An antibody Fv against a bacterial transcriptional regulator

The binder covers a patch of a bacterial transcriptional regulator where helices flank a short loop. The helices present a mixture of charged, polar and hydrophobic side chains, and the loop runs through phenylalanine, serine, methionine and alanine.

Target sequence, possibly one domain of the protein: MSIRCEVTIRLDKCALFFKALSDETRRKIIELLKKQEMCVSEIVDNFSMAQPSITHHLSILKNAGLVDCKKVGKQVYYFVDCCCLEDCCKEIMKRFEVNL

Starting Fv: VH: DVQLQESGPSLVKPSQTLSLTCSVTGDSVTSKLRSWIRKFPGNRLEYMGYVTAFGEIGYNPSLKSRISITRDTSKNQYYLDLNSVTTEDTATYYCANRPASYWGQGTLVTVSA VL: DIVLTQSPATLSVTPGNSVSLSCRASQSIDRELHWYQQKSHESPRLLIKYATELESGIPSRFSGSGSGTDFTLSINSVETEDFGMYFCQQGYEPPYTFGGGTKLEIK

Numbering is sequential along each chain and follows no antibody convention. Every structure and outcome here is computed, and none comes from a binding experiment. Each mutant is made from, and compared with, the best design so far, called the reference.

At the start, heavy-chain F54 lies against target K28, E31, L32 and F47. Heavy-chain R98 forms a salt bridge with target D45 and hydrogen bonds to the backbone of V44 and D45. Heavy-chain Y50 and light-chain Y96 hydrogen bond to the loop, at target S48 and the F47 backbone respectively.

The first mutant combines heavy-chain R98→M with light-chain Y50→W and Y96→M, and is predicted to bind worse. All three original residues make hydrogen bonds, light-chain Y50 doing so with target D45 while resting on S41 and E42. The mutant cannot be placed reliably, so its contacts are unknown. Methionine replaces neither arginine's charge nor tyrosine's hydroxyl, which makes lost polar bonding a plausible cause.

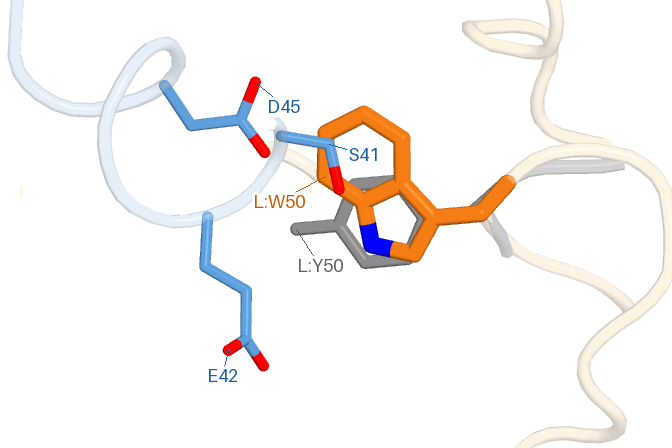
Light-chain Y50→W, laid onto the reference pose near target S41, E42 and D45, with the old side chain gray, the new one orange and target residues blue. Throughout, dashed lines are the polar contacts of just the one model drawn; some don't hold up in repeat predictions, and the text doesn't count them.

Heavy-chain A53→Q, on its own, comes out behind in the prediction. The alanine, in CDR-H2, only grazes target N46, and the glutamine mutant has no dependable pose. A longer side chain may not fit this close to the target.

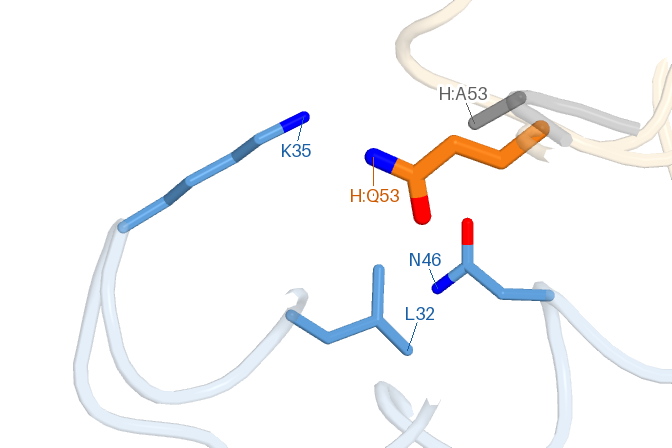
Heavy-chain A53→Q with target L32, K35 and N46.

With heavy-chain R98→K and S101→A plus light-chain G91→D, predicted affinity is about unchanged, and the reference stays. The lysine bonds to the target F47 backbone in place of arginine's contacts with V44 and D45. Heavy-chain position 101 has no lasting contact either way, light-chain position 91 loses a faint touch on target D45, and heavy-chain F54 leaves target E31. Another long, positive hydrogen-bond donor seems able to stand in for arginine, at least in this combination.

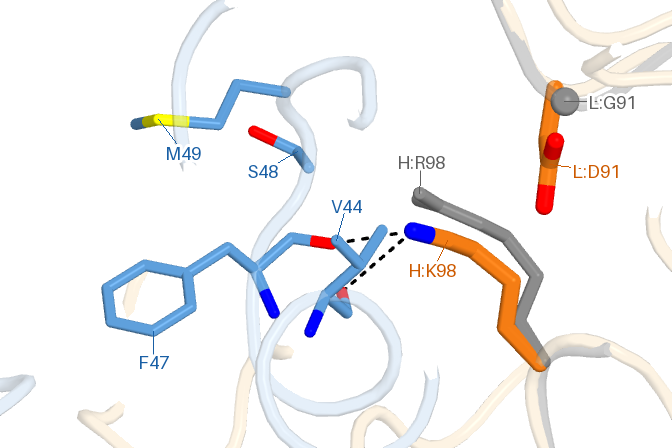
Heavy-chain R98→K and light-chain G91→D, with the old binder laid onto the new pose, beside target V44, F47, S48 and M49.

Heavy-chain E56→D comes out level in the prediction and is not kept. The shorter acid preserves the salt bridge to target K28. Heavy-chain F54 again loses target E31, which suggests that this contact matters little.

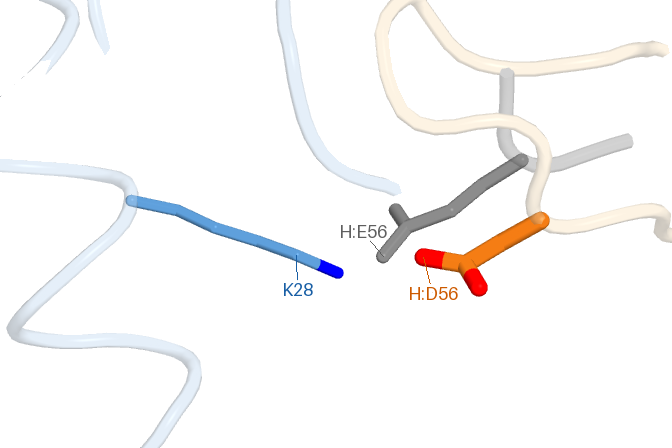
Heavy-chain E56→D with target K28.

Pairing heavy-chain R98→Y with light-chain E53→Y is expected to hurt. In the reference, the arginine holds target V44 and D45, and the glutamate hydrogen bonds to target Q75. No trustworthy pose emerges for the mutant. A neutral ring is probably a poor substitute for arginine, though the light-chain edit may share the cost.

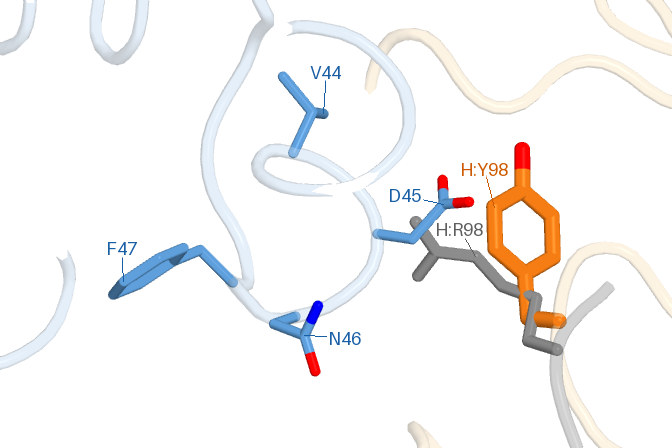
Heavy-chain R98→Y with target V44, D45, N46 and F47.

Heavy-chain F54→L with light-chain D30→N and Y96→R is inferior by the score. The edits remove the ring lying against target L32 and F47, alter a residue that brushes target Q51, and replace the tyrosine bonded to the target F47 backbone. Reduced hydrophobic packing could contribute, but the mutant's placement is uncertain and the three effects cannot be separated.

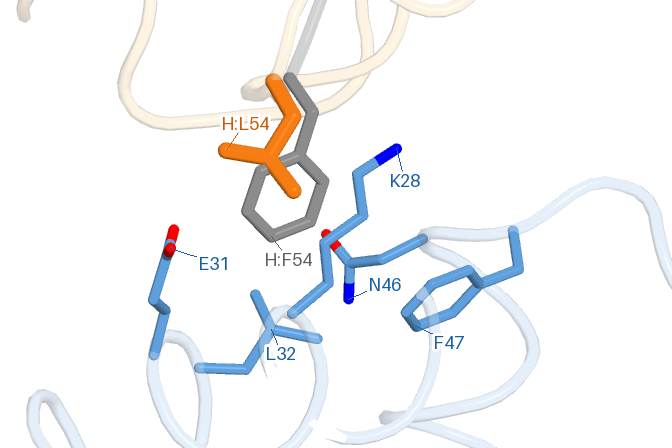
Heavy-chain F54→L, laid onto the reference pose, with target K28, E31, L32, N46 and F47.

With heavy-chain T52→Y alone, predicted affinity decreases. The threonine makes only marginal contact with target N46, and the mutant settles into no clear pose. As at neighbouring position 53, the likely lesson is that this part of CDR-H2 has little room for bulk.

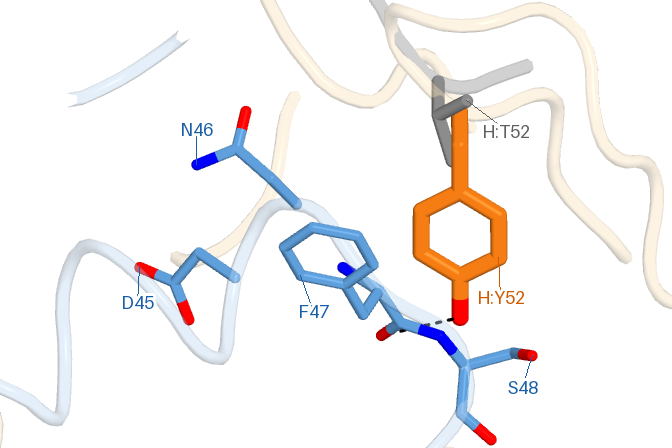
Heavy-chain T52→Y with target D45, N46, F47 and S48.

Heavy-chain K32→G is predicted to bind better and becomes the reference. The lysine, in CDR-H1, has no stable contact, whereas the glycine lightly meets target D45 and N46. Heavy-chain F54 gives up target E31 here too. Removing the side chain may let the CDR-H1 backbone approach the helix or adopt a shape that suits it.

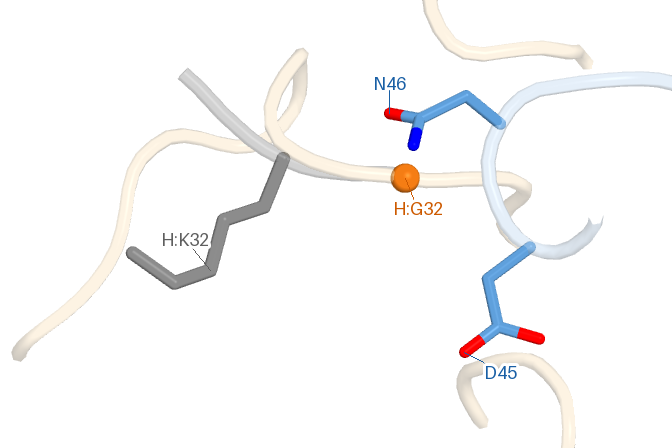
Heavy-chain K32→G with target D45 and N46.

Adding heavy-chain S31→N and light-chain D30→M is expected to help, and both are carried forward. Heavy-chain position 31 skims target N46 before and after. Light-chain D30, by now just within reach of target P52, gives way to a methionine that sits against it. A flexible nonpolar side chain suits a proline ring better than a carboxylate does, so this is the likelier source of the gain, although neither edit is tested alone.

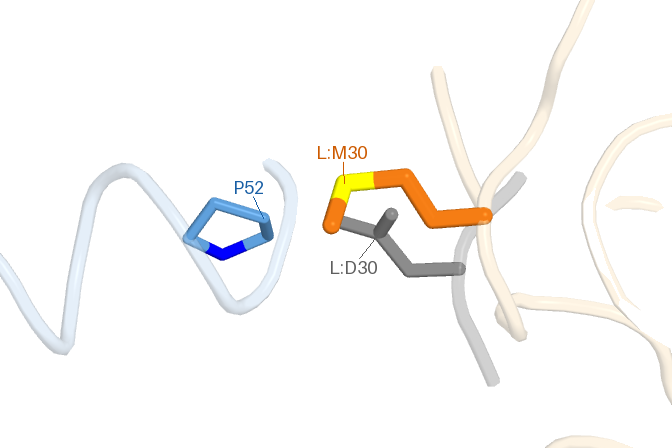
Light-chain D30→M with target P52.

Heavy-chain Y50→Q and R98→N together with light-chain Y92→L come out far behind in the prediction. In the current reference, heavy-chain Y50 rests on target S48, heavy-chain R98 bonds to the backbone of target V44 and F47, and light-chain Y92 covers target A50. The mutant has no reliable pose. It probably loses several holds on the loop at once, since two rings are gone and asparagine lacks arginine's reach and charge.

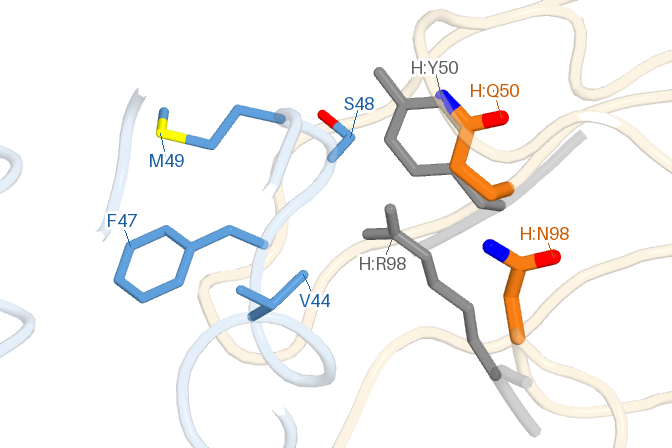
Heavy-chain R98→N and Y50→Q with target V44, F47, S48 and M49.

With heavy-chain T52→D and light-chain P94→T and Y96→W, predicted affinity increases, making this the reference. Light-chain position 96 trades a hydrogen bond, by now to the target S48 backbone, for packing of the larger ring against S48. Light-chain position 94 stays at the fringe of that serine. Heavy-chain D52, still small, only brushes target N46 and F47, where threonine had come to lie against F47. Elsewhere, heavy-chain R98 gains a bond to the target M49 backbone and light-chain E32 meets target A50. The gain may reflect better seating of the whole loop, and no one edit can claim it.

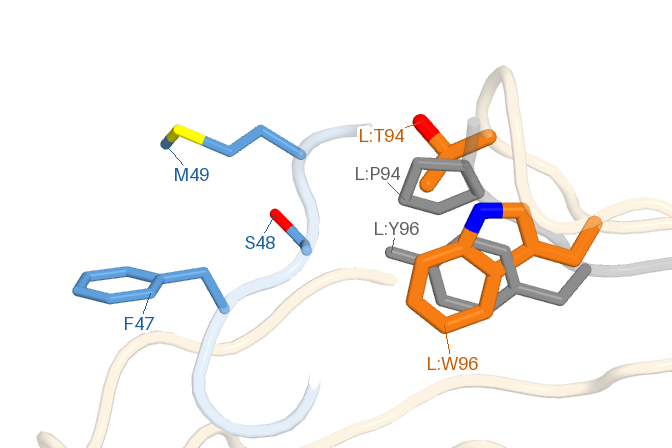
Light-chain Y96→W and P94→T with target F47, S48 and M49.

The mutant carrying heavy-chain G32→E and light-chain Y92→H and T94→E is predicted to bind far worse. The glycine's backbone now hydrogen bonds to target N46, the tyrosine lies on target A50, and the threonine is at the edge of target S48. The new contacts cannot be assigned with confidence. Restoring a side chain at heavy-chain position 32 may obstruct the close approach, and an acid there could repel target D45, but the light-chain edits may also hurt.

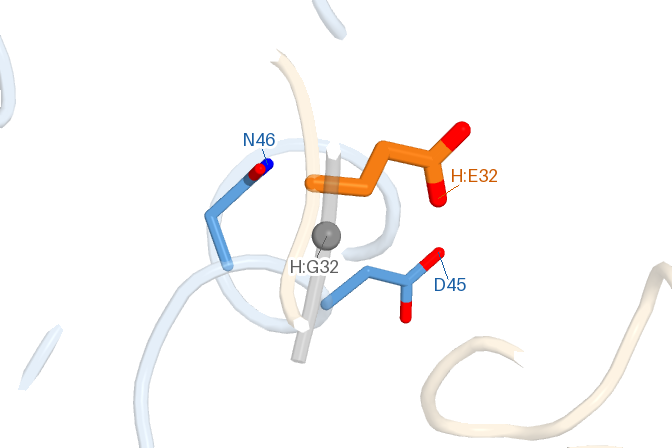
Heavy-chain G32→E with target D45 and N46.

Light-chain R31→K and T52→S leave predicted binding much the same and are not retained. Both are conservative edits at positions that make no sustained contact with the target, before or after.

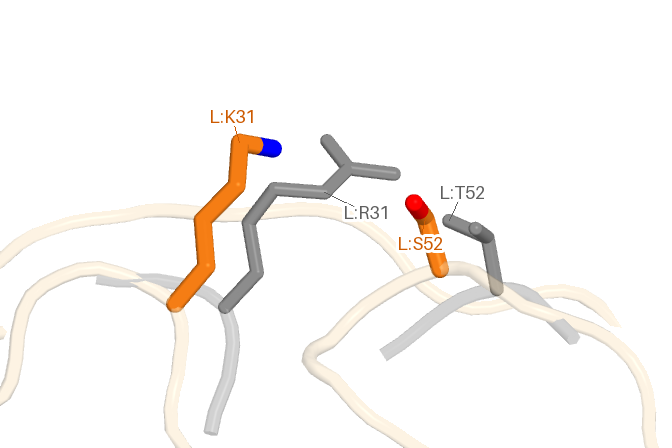
Light-chain R31→K and T52→S, with no target residue near enough to draw.

Heavy-chain L33→E, Y50→R and P99→V give a mutant that is far inferior by the score. In the reference, the leucine makes a backbone-to-backbone hydrogen bond with target D45 and lies against S48. The tyrosine both contacts and hydrogen bonds to that serine, while the proline only grazes target D45. The mutant's pose is unresolved, but placing two charges in the snug surroundings of target S48 is a plausible reason for the loss.

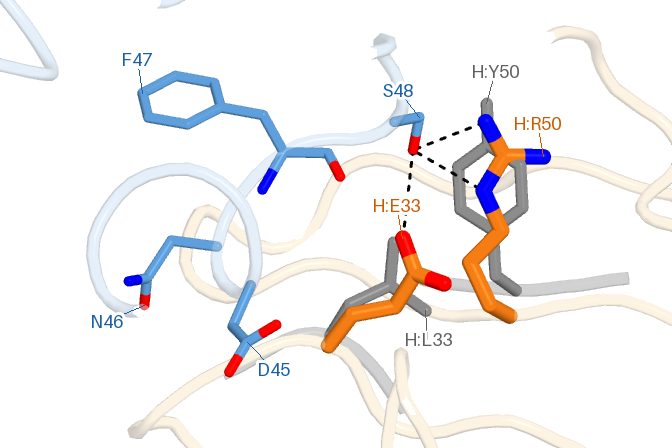
Heavy-chain L33→E and Y50→R with target D45, N46, F47 and S48.

Heavy-chain E56→K and A100→M with light-chain G91→S come out ahead in the prediction, and all are kept. The glutamate forms a salt bridge with target K28 but also sits near the like charge of target E24, and the lysine holds neither. Heavy-chain position 100 remains without a stable contact, and light-chain position 91 still just reaches target A50. Elsewhere, heavy-chain R98 gains packing against target D45, and light-chain Y50 against target Q51. Relief of repulsion or a small shift in seating may outweigh the lost salt bridge, but the contacts do not settle which edit is responsible.

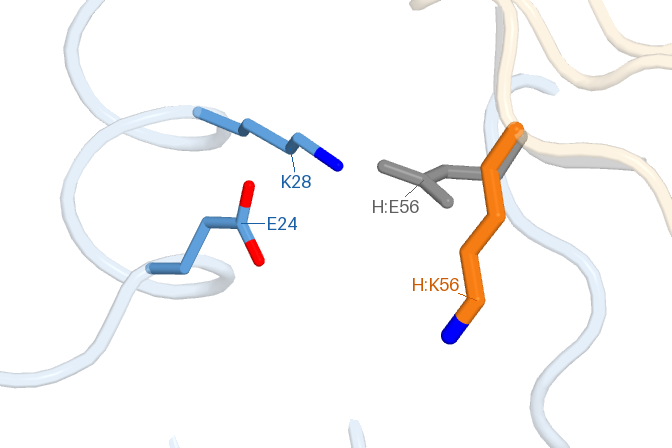
Heavy-chain E56→K with target E24 and K28.

This mutant is the best design overall and is predicted to bind far better than the start, with a confidently modelled interface. It carries heavy-chain S31→N, K32→G, T52→D, E56→K and A100→M, and light-chain D30→M, G91→S, P94→T and Y96→W.

Final Fv: VH: DVQLQESGPSLVKPSQTLSLTCSVTGDSVTNGLRSWIRKFPGNRLEYMGYVDAFGKIGYNPSLKSRISITRDTSKNQYYLDLNSVTTEDTATYYCANRPMSYWGQGTLVTVSA VL: DIVLTQSPATLSVTPGNSVSLSCRASQSIMRELHWYQQKSHESPRLLIKYATELESGIPSRFSGSGSGTDFTLSINSVETEDFGMYFCQQSYETPWTFGGGTKLEIK

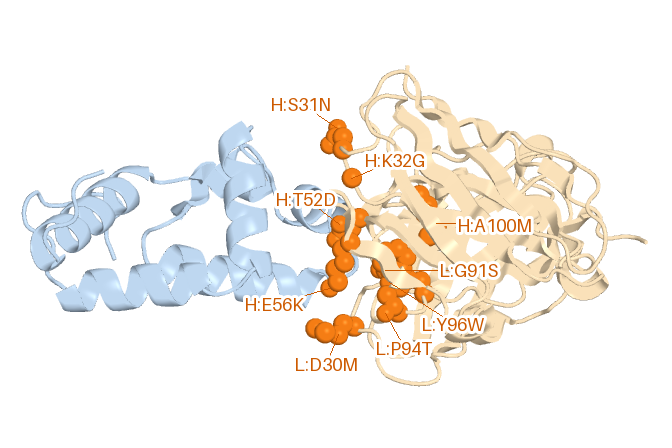
The whole final complex, with the target pale blue, the binder pale orange and side chains that differ from the start as orange spheres.

The predictions favor a binder that brings its backbone close to target D45 and N46, where heavy-chain G32, L33 and A53 all make backbone hydrogen bonds. That points to glycine at heavy-chain position 32 and small residues at 52 and 53. They also favor a long, positive donor at heavy-chain position 98, where arginine bonds to the backbone of target V44, F47 and M49. Lysine is tolerated there in one combination.

Around these bonds, the favored side chains are aromatic or nonpolar. Heavy-chain L33 and Y50 and light-chain W96 surround target S48, heavy-chain F54 covers target K28, L32 and F47, and light-chain M30 rests on target P52. Light-chain Y50 lies against target Q51, whose backbone bonds to light-chain E32. The salt bridge to target K28 appears dispensable. The predictions argue against bulk at heavy-chain positions 52 and 53. With less certainty, because those edits come in groups, they also argue against charges at heavy-chain positions 32, 33 and 50, loss of the heavy-chain F54 ring, and neutral replacements for heavy-chain R98.